Target, an archaeal metal ABC transporter ATP-binding protein: MGEKALSYAIEVENLTVTLNSTVVLDGLSFKLPHPSFLAIMGPNGAGKTTLIRVLLGFLKPVKGKVRVFGIDPVEHPSEVRALAGYLPQKERISFEIPMCVKDVVLMGRLLKKSPPRVPTREDIEAARDALRAVGLEELWNRCFRELSGGQQQRVLLARLLVAEPKIAFLDEPFAGVDVQTQQALTALLHKLVRERKVTIVLVTHDVNPIQEHTDYILLLNRKAIAFGHPTEVITSENLSKMYGAPIKVIQYGQYCYAITGDVHA

Starting nanobody: EVQLVESGGGLVQAGGSLRLSCAASGFTFSSSGMGWYRQAPGKQRVVVASITYTGYTRYANSVKGRFTISRDNAKNTVYLQMNSLKPEDTAVYYCARENLSSLPEVDSWGQGTQVTVSS

Structure prediction before any mutation:
Amino acid sequence: MGEKALSYAIEVENLTVTLNSTVVLDGLSFKLPHPSFLAIMGPNGAGKTTLIRVLLGFLKPVKGKVRVFGIDPVEHPSEVRALAGYLPQKERISFEIPMCVKDVVLMGRLLKKSPPRVPTREDIEAARDALRAVGLEELWNRCFRELSGGQQQRVLLARLLVAEPKIAFLDEPFAGVDVQTQQALTALLHKLVRERKVTIVLVTHDVNPIQEHTDYILLLNRKAIAFGHPTEVITSENLSKMYGAPIKVIQYGQYCYAITGDVHA
Amino acid sequence: EVQLVESGGGLVQAGGSLRLSCAASGFTFSSSGMGWYRQAPGKQRVVVASITYTGYTRYANSVKGRFTISRDNAKNTVYLQMNSLKPEDTAVYYCARENLSSLPEVDSWGQGTQVTVSS
């Protein structure tokens, strides 16, 4: 009995997942300390979203062990989801029913309640605090649909934060957003890890704009290509292994940045 | 060629204090998680404390409030301050580099330093 009294935000041991007889995750192992900012990077079809679904208890693995704050999501999915926030790729608020920013943020507390779902004073104060944390407290009464894409993402982040999760999963939250906005949102996420002690797991196809703010990177293509500090993980060798093709990097300071293969003759 | 070299062990009376040090080399210390483990006679080696490279600490329940783990990235050194020592703290204490990518949980061990707490 190894007396492993210390727990991690995520523990994954020899995880194998198949979908329609296709191996999507193959012997994946890593442990993520809490609190921390993890970026999961890989090509489309690499298993990034599948990993999130396993961690939240929406998919059962064929093999392996998974723990989220020591909880098995297969056996106790409701307990894991009570600790977790999730922002899926390309979530849209229904545009058929106009909603104020406050109402969007309040959904993060109200949807976790048994009906009838009536906001308390505590719920309202939590919603204001969550908006303050993302720098949008002045937009309380604004119509969500009228906000910029960056502002909408911050409101959705506030909705996630209002339930005070220990861990937040963000699936490609930057799709269709310019690099400056990506950098600003990533800096905000880094601040939230430090100030609110929340672990953030961000799925992306490109870490160049964000790696300086992350604590760990997982390079994923069905298998763990590499896991650790960005400066140790983001290398020409590891990226070439992940993509199955030569990838060159430029070193700037202590970080390496992938060259995307822009035009040259 | 990871090297972890512990020092600071010894014999101490119950209620006393010791400070263990671990000098690390052969890897990028500032991006590595570190821990202290102990092995009492006839028992399995167990975790005492860990510290992430960003400075967050965790402790086994048996030592909370009595032991403090810390790190000095400029000196590539991790410390364990042990206060209010009890005879059950008697063990060989090992410095460890955590393995976050696979099992086993530790990828590198020091040689260990003996701590003996007399009643």

The nanobody's CDR3 lies against target strands bearing Glu13, Lys31, Tyr216 and Phe227, and reaches loop residues Tyr8 and Pro33. CDR2 meets the target around Leu6, Pro33, Pro35, Lys197 and Asp215, while CDR1 faces target His229 and Glu232. Numbering is sequential along each chain, with no antibody scheme.

All structures and effects on binding described here are computational predictions, not measurements. Each step modifies the template, meaning the best design so far.

## Step 1: Positions 58, 59, 100 and 101

What do R58F, Y59M, L100D and S101R do together? They are predicted to weaken binding, so the starting design remains the template.

The variant cannot be placed reliably, leaving its contacts unknown. In the template, binder Leu100 rests among target Tyr8, Pro33, Tyr216 and Phe227, where a charged aspartate probably fits poorly. The other substitutions may also contribute, since binder Arg58 and Ser101 both hydrogen-bond to the target backbone.

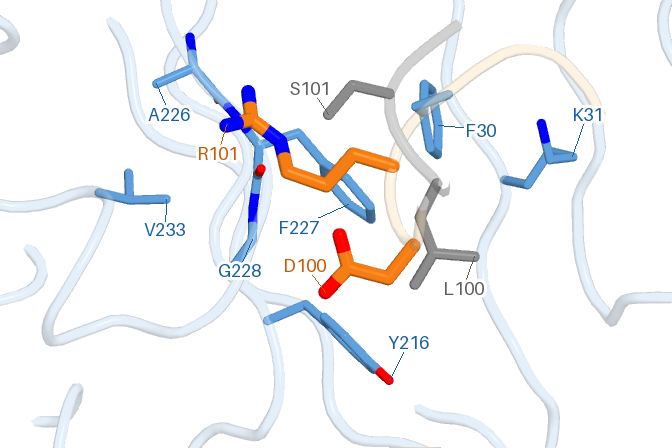
L100D and S101R overlaid on the template's pose near target Lys31, Tyr216 and Phe227, with old side chains gray, new ones orange and target residues blue. Here and below, any dashes link polar atoms that lie close in one sampled model; the text follows the consensus of the predictions, so the two can differ.

## Step 2: Position 31

How does S31H in CDR1 fare? Computed binding goes up sharply, and this variant becomes the template.

Like the serine, binder His31 touches target His229 and hydrogen-bonds to Glu232, but it also packs against that glutamate. The ring appears to cover more surface while preserving the polar contact. Elsewhere, binder Leu100 gains packing with target Lys31.

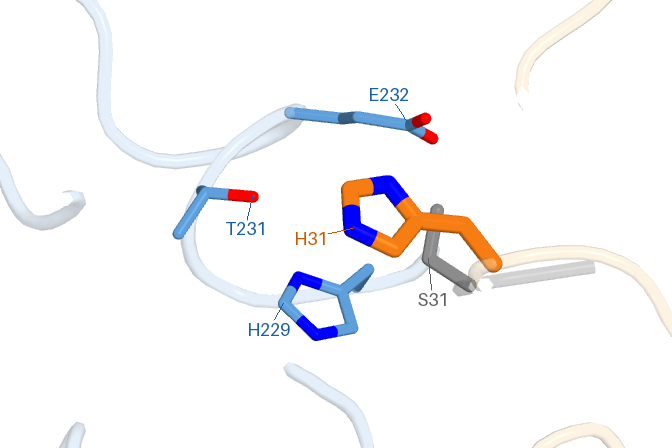
S31H beside target His229, Thr231 and Glu232.

## Step 3: Position 52

What follows from T52F in CDR2? It is predicted to weaken binding greatly and is set aside.

Binder Thr52 touches target Pro33, and the larger phenylalanine reaches Tyr8 as well. Binder Glu105 also picks up target Tyr8, while binder Leu100 loses its packing with target Lys31. These changes do not readily explain so large a drop.

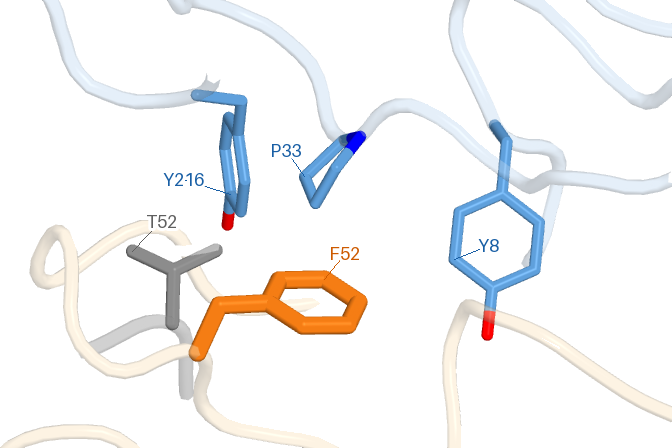
T52F with target Tyr8, Pro33 and Tyr216.

## Step 4: Positions 52, 53, 103 and 104

What if T52F comes with Y53H, L103I and P104D? The combination is predicted to strengthen binding, and all four enter the template.

Binder Phe52 again touches target Tyr8 and Pro33. Binder His53 stops packing against target Asp215 but keeps the hydrogen bond to its backbone, along with contact to Tyr216 and His229. In CDR3, Ile103 still meets target Glu13, and Asp104 forms a backbone hydrogen bond to target Lys31 where proline had no lasting contact. Removing proline may free the backbone for this bond, though no single substitution can be credited.

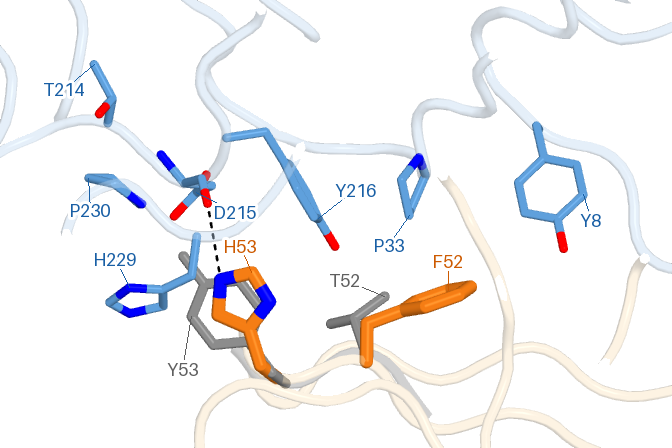
Y53H and T52F near target Tyr8, Pro33, Asp215, Tyr216 and His229.

## Step 5: Positions 50 and 100

What is the effect of S50N with L100Q? Computed binding falls steeply, and neither is kept.

No dependable bound arrangement emerges. In the template, binder Ser50 only grazes target Leu6, whereas binder Leu100 is surrounded by the target's rings. A polar amide among those rings is the likelier problem, but the pair does not separate the causes.

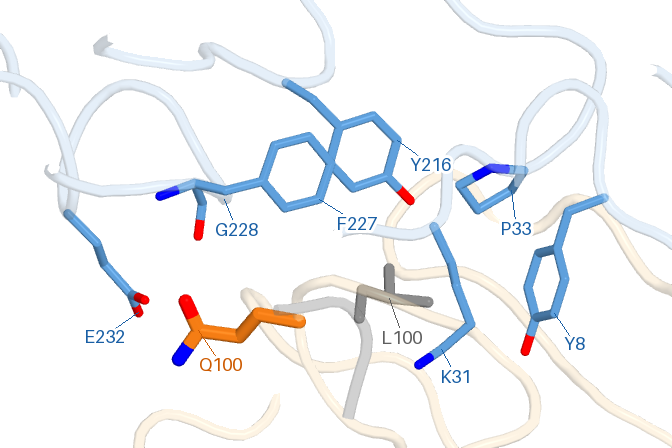
L100Q overlaid on the template's pose, among target Tyr8, Pro33, Tyr216 and Phe227.

## Step 6: Positions 33 and 103

How does the design respond to G33D and I103V? Computed binding goes up, and both are carried forward.

Binder Gly33 has no persistent contact, but aspartate there packs against target Tyr216 and hydrogen-bonds to it. Binder Val103 retains the contact with target Glu13. A carboxylate is a good partner for a tyrosine hydroxyl, which offers a plausible explanation, although neither substitution is tested alone.

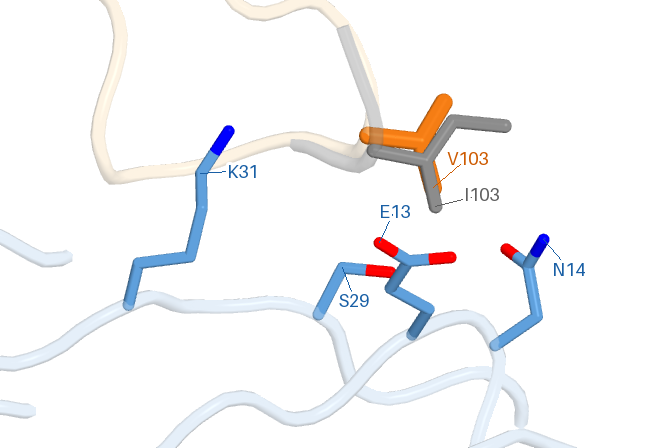
I103V near target Glu13, Asn14, Ser29 and Lys31.

## Step 7: Positions 53, 56, 100 and 105

Where do H53F, Y56N, L100I and E105N lead? They are predicted to weaken binding severely, and the template stands.

The variant's placement is uncertain. Phenylalanine lacks the polar ring atoms of binder His53, and asparagine offers less surface than binder Tyr56 lays against target Pro35, Arg194 and Lys197. Isoleucine keeps position 100 hydrophobic but branches closer to the backbone. Any of these could matter, while binder Glu105 has little contact to lose.

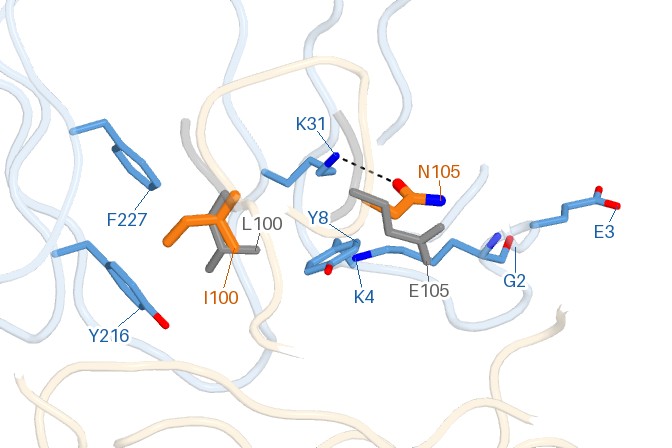
L100I and E105N with target Tyr8, Lys31, Tyr216 and Phe227.

## Step 8: Positions 31, 53, 101 and 103

What comes of H31S, H53V, S101A and V103L? Computed binding goes down, so none is adopted.

Binder Ser31 loses the hydrogen bond to target Glu232, and binder Val53 loses the one to the backbone of target Asp215. Binder Ala101 and Leu103 preserve contact with target Phe227 and Glu13, respectively. The lost bonds may outweigh new contacts from binder Thr54 to target Ser36 and from binder Tyr56 to the backbone of target Arg194.

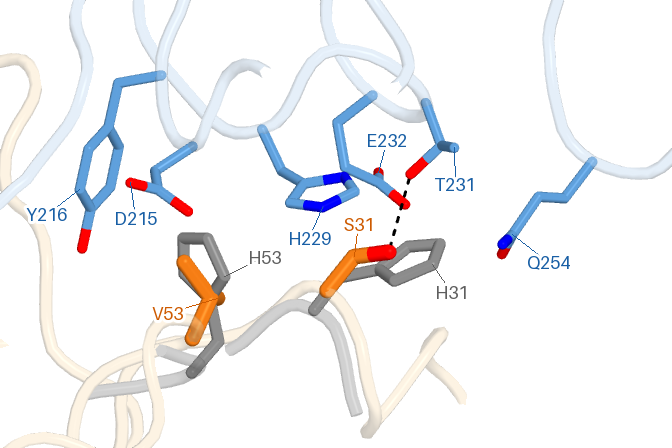
H31S and H53V near target Asp215, Tyr216, His229, Thr231 and Glu232.

## Step 9: Position 101

What does S101L do in CDR3? It is predicted to weaken binding greatly, and serine stays.

Leucine touches target Phe227 as serine does, but binder Asn99 and Asp104 lose their backbone hydrogen bonds to target Lys31. The extra bulk probably shifts the loop against the target strand, so that the cost appears at neighboring residues.

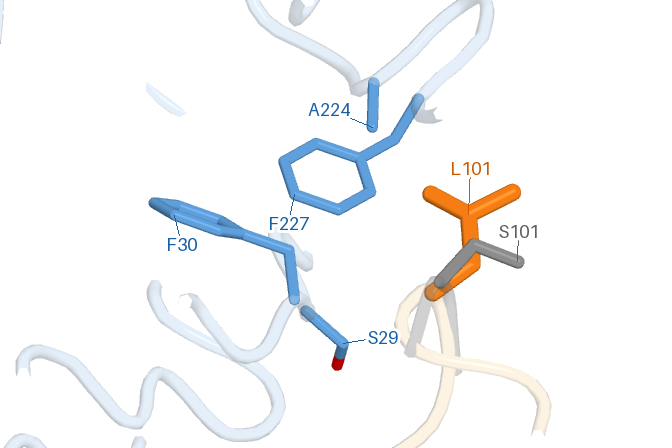
S101L beside target Ser29, Phe30, Ala224 and Phe227.

## Step 10: Positions 52 and 104

How do F52M and D104E compare with the template? Computed binding is essentially unchanged, and the template is retained.

Binder Met52 keeps target Pro33 and trades Tyr8 for Tyr216. Binder Glu104 preserves the bond to target Lys31, which is reasonable for a contact made through the backbone. Gains elsewhere, such as binder His53 packing against target Asp215, may offset losses such as the hydrogen bond from binder Arg58 to target Tyr8.

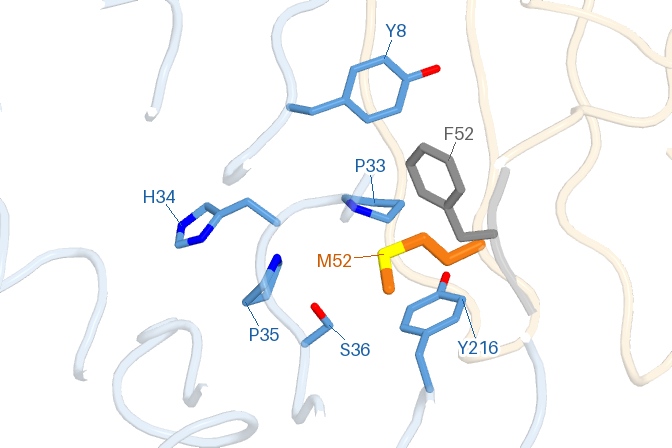
F52M with target Tyr8, Pro33, Pro35 and Tyr216.

## Step 11: Positions 52 and 101

What happens when F52V accompanies S101L? Computed binding drops sharply, and the pair is discarded.

The smaller binder Val52 touches target Pro33 but not Tyr8, with which binder Leu100 also loses contact. Binder Leu101 still meets target Phe227, and the backbone bonds from binder Asn99 and Asp104 to target Lys31 vanish again. The repetition supports the idea that leucine at 101 displaces CDR3.

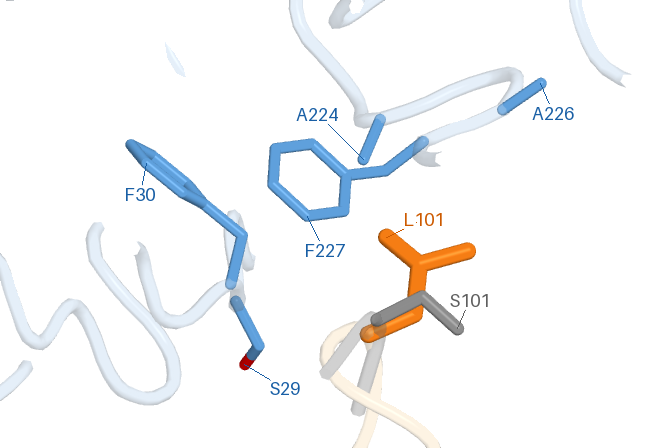
S101L near target Ser29, Phe30, Ala226 and Phe227.

## Step 12: Position 31

What does H31S do by itself? The reversal is predicted to weaken binding, so histidine remains.

Binder Ser31 keeps contact with target His229 and a hydrogen bond to Glu232. It gives up the packing against target Glu232 and the hydrogen bond to Thr231 that histidine makes in this template. As in step 2, the ring's longer reach seems useful.

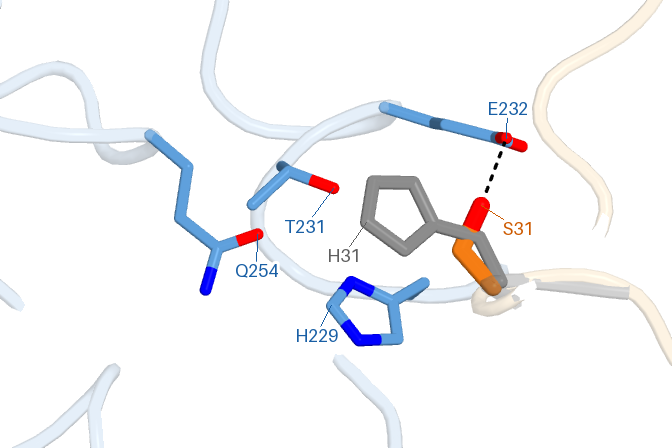
H31S beside target His229, Thr231, Glu232 and Gln254.

## Step 13: Positions 56 and 99

How do Y56W and N99S fare together? Computed binding goes down, and the template is unchanged.

Despite its size, binder Trp56 keeps only target Pro35 and Lys197, losing Arg194. Binder Ser99 merely brushes target Lys31, where asparagine makes a backbone hydrogen bond. Either loss could account for the decline.

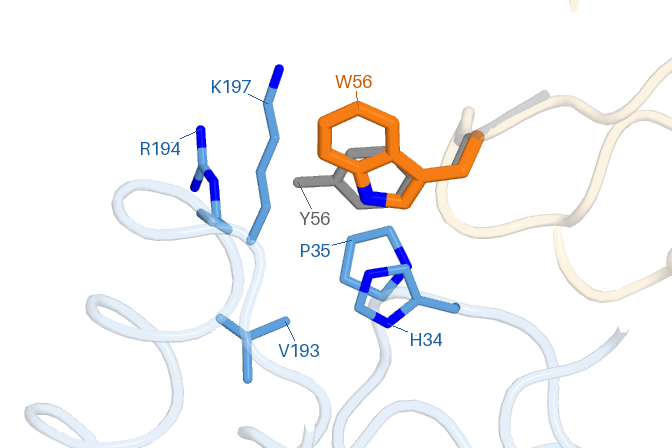
Y56W with target Pro35, Val193, Arg194 and Lys197.

## Step 14: Positions 53, 56, 100 and 104

What results from H53F, Y56F, L100W and D104E? They are predicted to weaken binding by a wide margin, and none is kept.

The modelled complex is too uncertain to give contacts. Tryptophan may be too large for the space binder Leu100 fills, and both phenylalanines remove polar groups from CDR2. D104E is a less likely cause, given step 10.

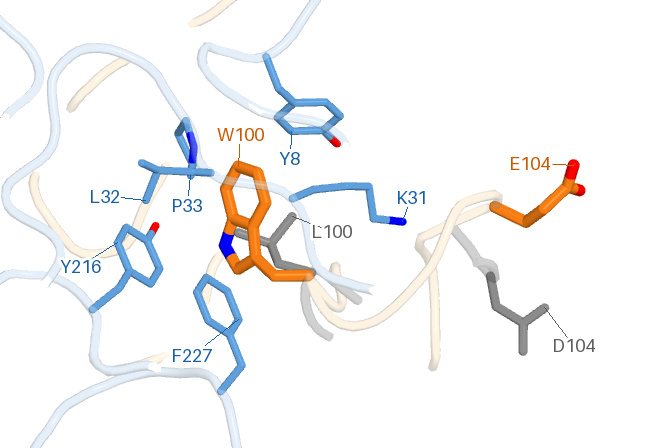
L100W and D104E overlaid on the template's pose near target Tyr8, Lys31, Pro33, Tyr216 and Phe227.

## Step 15: Positions 53, 58, 101 and 105

What about H53L, R58L, S101Y and E105W? Computed binding falls far below that of the template, which stays in place.

With no trustworthy placement, only the old contacts offer clues. Leucine side chains cannot hydrogen-bond as binder His53 does with target Asp215, or as binder Arg58 does with target Tyr8 and the Leu6 backbone. The large rings at binder positions 101 and 105 may also crowd CDR3.

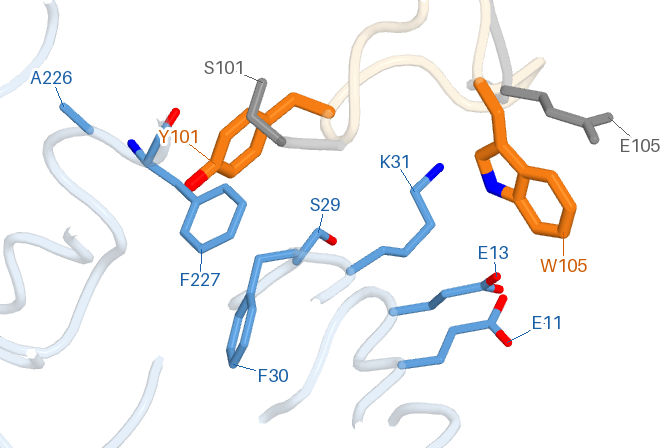
S101Y and E105W overlaid on the template's pose near target Glu11, Glu13, Lys31 and Phe227.

## Step 16: Positions 53 and 100

What is the effect of H53V with L100A? The pair is predicted to weaken binding severely and is dropped.

The variant finds no convincing position on the target. Alanine would leave much of binder Leu100's hydrophobic site empty. Because the step 8 variant still docks with H53V, L100A is the stronger suspect.

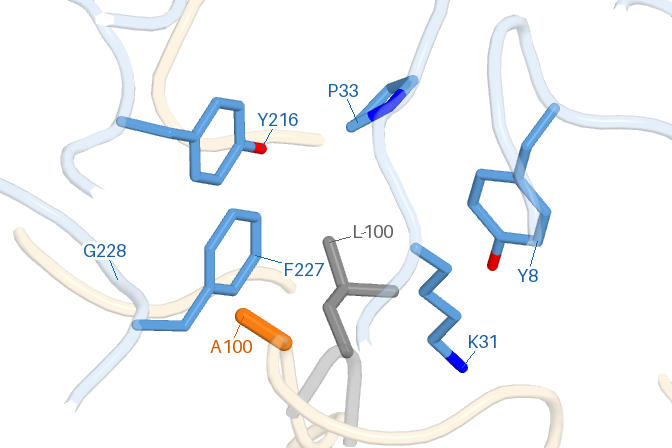
L100A among target Tyr8, Lys31, Pro33, Tyr216 and Phe227.

## Step 17: Position 100

What does L100D do alone? Computed binding goes down steeply, and leucine is retained.

This substitution is enough by itself to leave the complex without a reliable structure. Aspartate removes leucine's nonpolar surface and would put a charge among target Tyr8, Pro33, Tyr216 and Phe227, where shedding its water is probably costly.

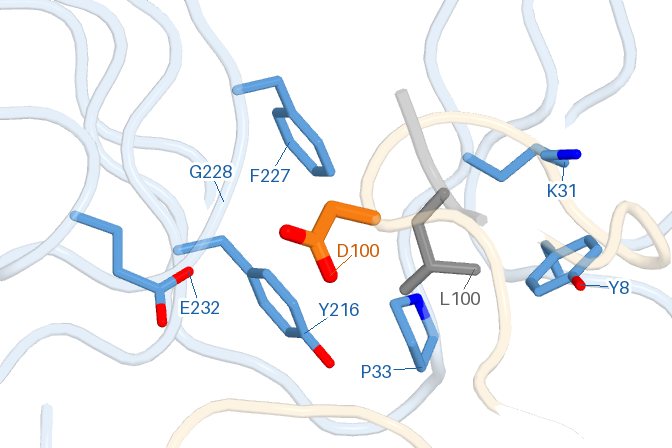
L100D overlaid on the template's pose, among target Tyr8, Pro33, Tyr216 and Phe227.

## The resulting design

The best design overall is the template from step 6: EVQLVESGGGLVQAGGSLRLSCAASGFTFSHSDMGWYRQAPGKQRVVVASIFHTGYTRYANSVKGRFTISRDNAKNTVYLQMNSLKPEDTAVYYCARENLSSVDEVDSWGQGTQVTVSS

It carries S31H, G33D, T52F, Y53H, L103V and P104D. Its interface is modelled with confidence, and its predicted binding is much stronger than the starting nanobody's.

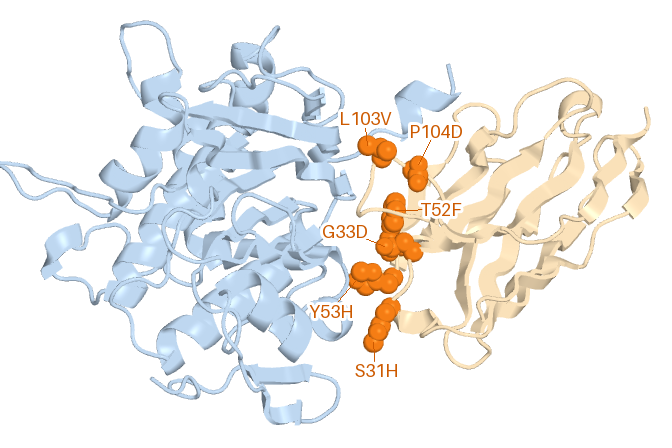
The whole final complex, with the target pale blue, the binder pale orange and side chains that differ from the start as orange spheres.

## What this target wants

The predictions favor leucine at binder position 100, seated among target Tyr8, Pro33, Tyr216 and Phe227. Every variant replacing it fares worse, although only aspartate is tested alone. Around it, they favor a CDR3 whose residues 99, 102 and 104 make backbone hydrogen bonds to target Lys31. That appears to require a small residue such as serine at 101, while aspartate or glutamate can serve at 104.

Beside this hydrophobic center, the favored design uses side chains that both pack and hydrogen-bond. Binder His31, against target His229, Thr231 and Glu232, has the most direct support. Evidence for binder Asp33 at target Tyr216, binder His53 at target Asp215 and binder Arg58 at target Leu6 and Tyr8 comes only from combined substitutions, as does that for binder Tyr56 packing near target Pro35. Position 52 depends on context: phenylalanine belongs to the best design, yet sharply lowers computed binding when introduced alone.

The predictions argue against charge or a different shape at binder position 100, bulk at 101, a return to serine at 31, and stripping polar groups from CDR2.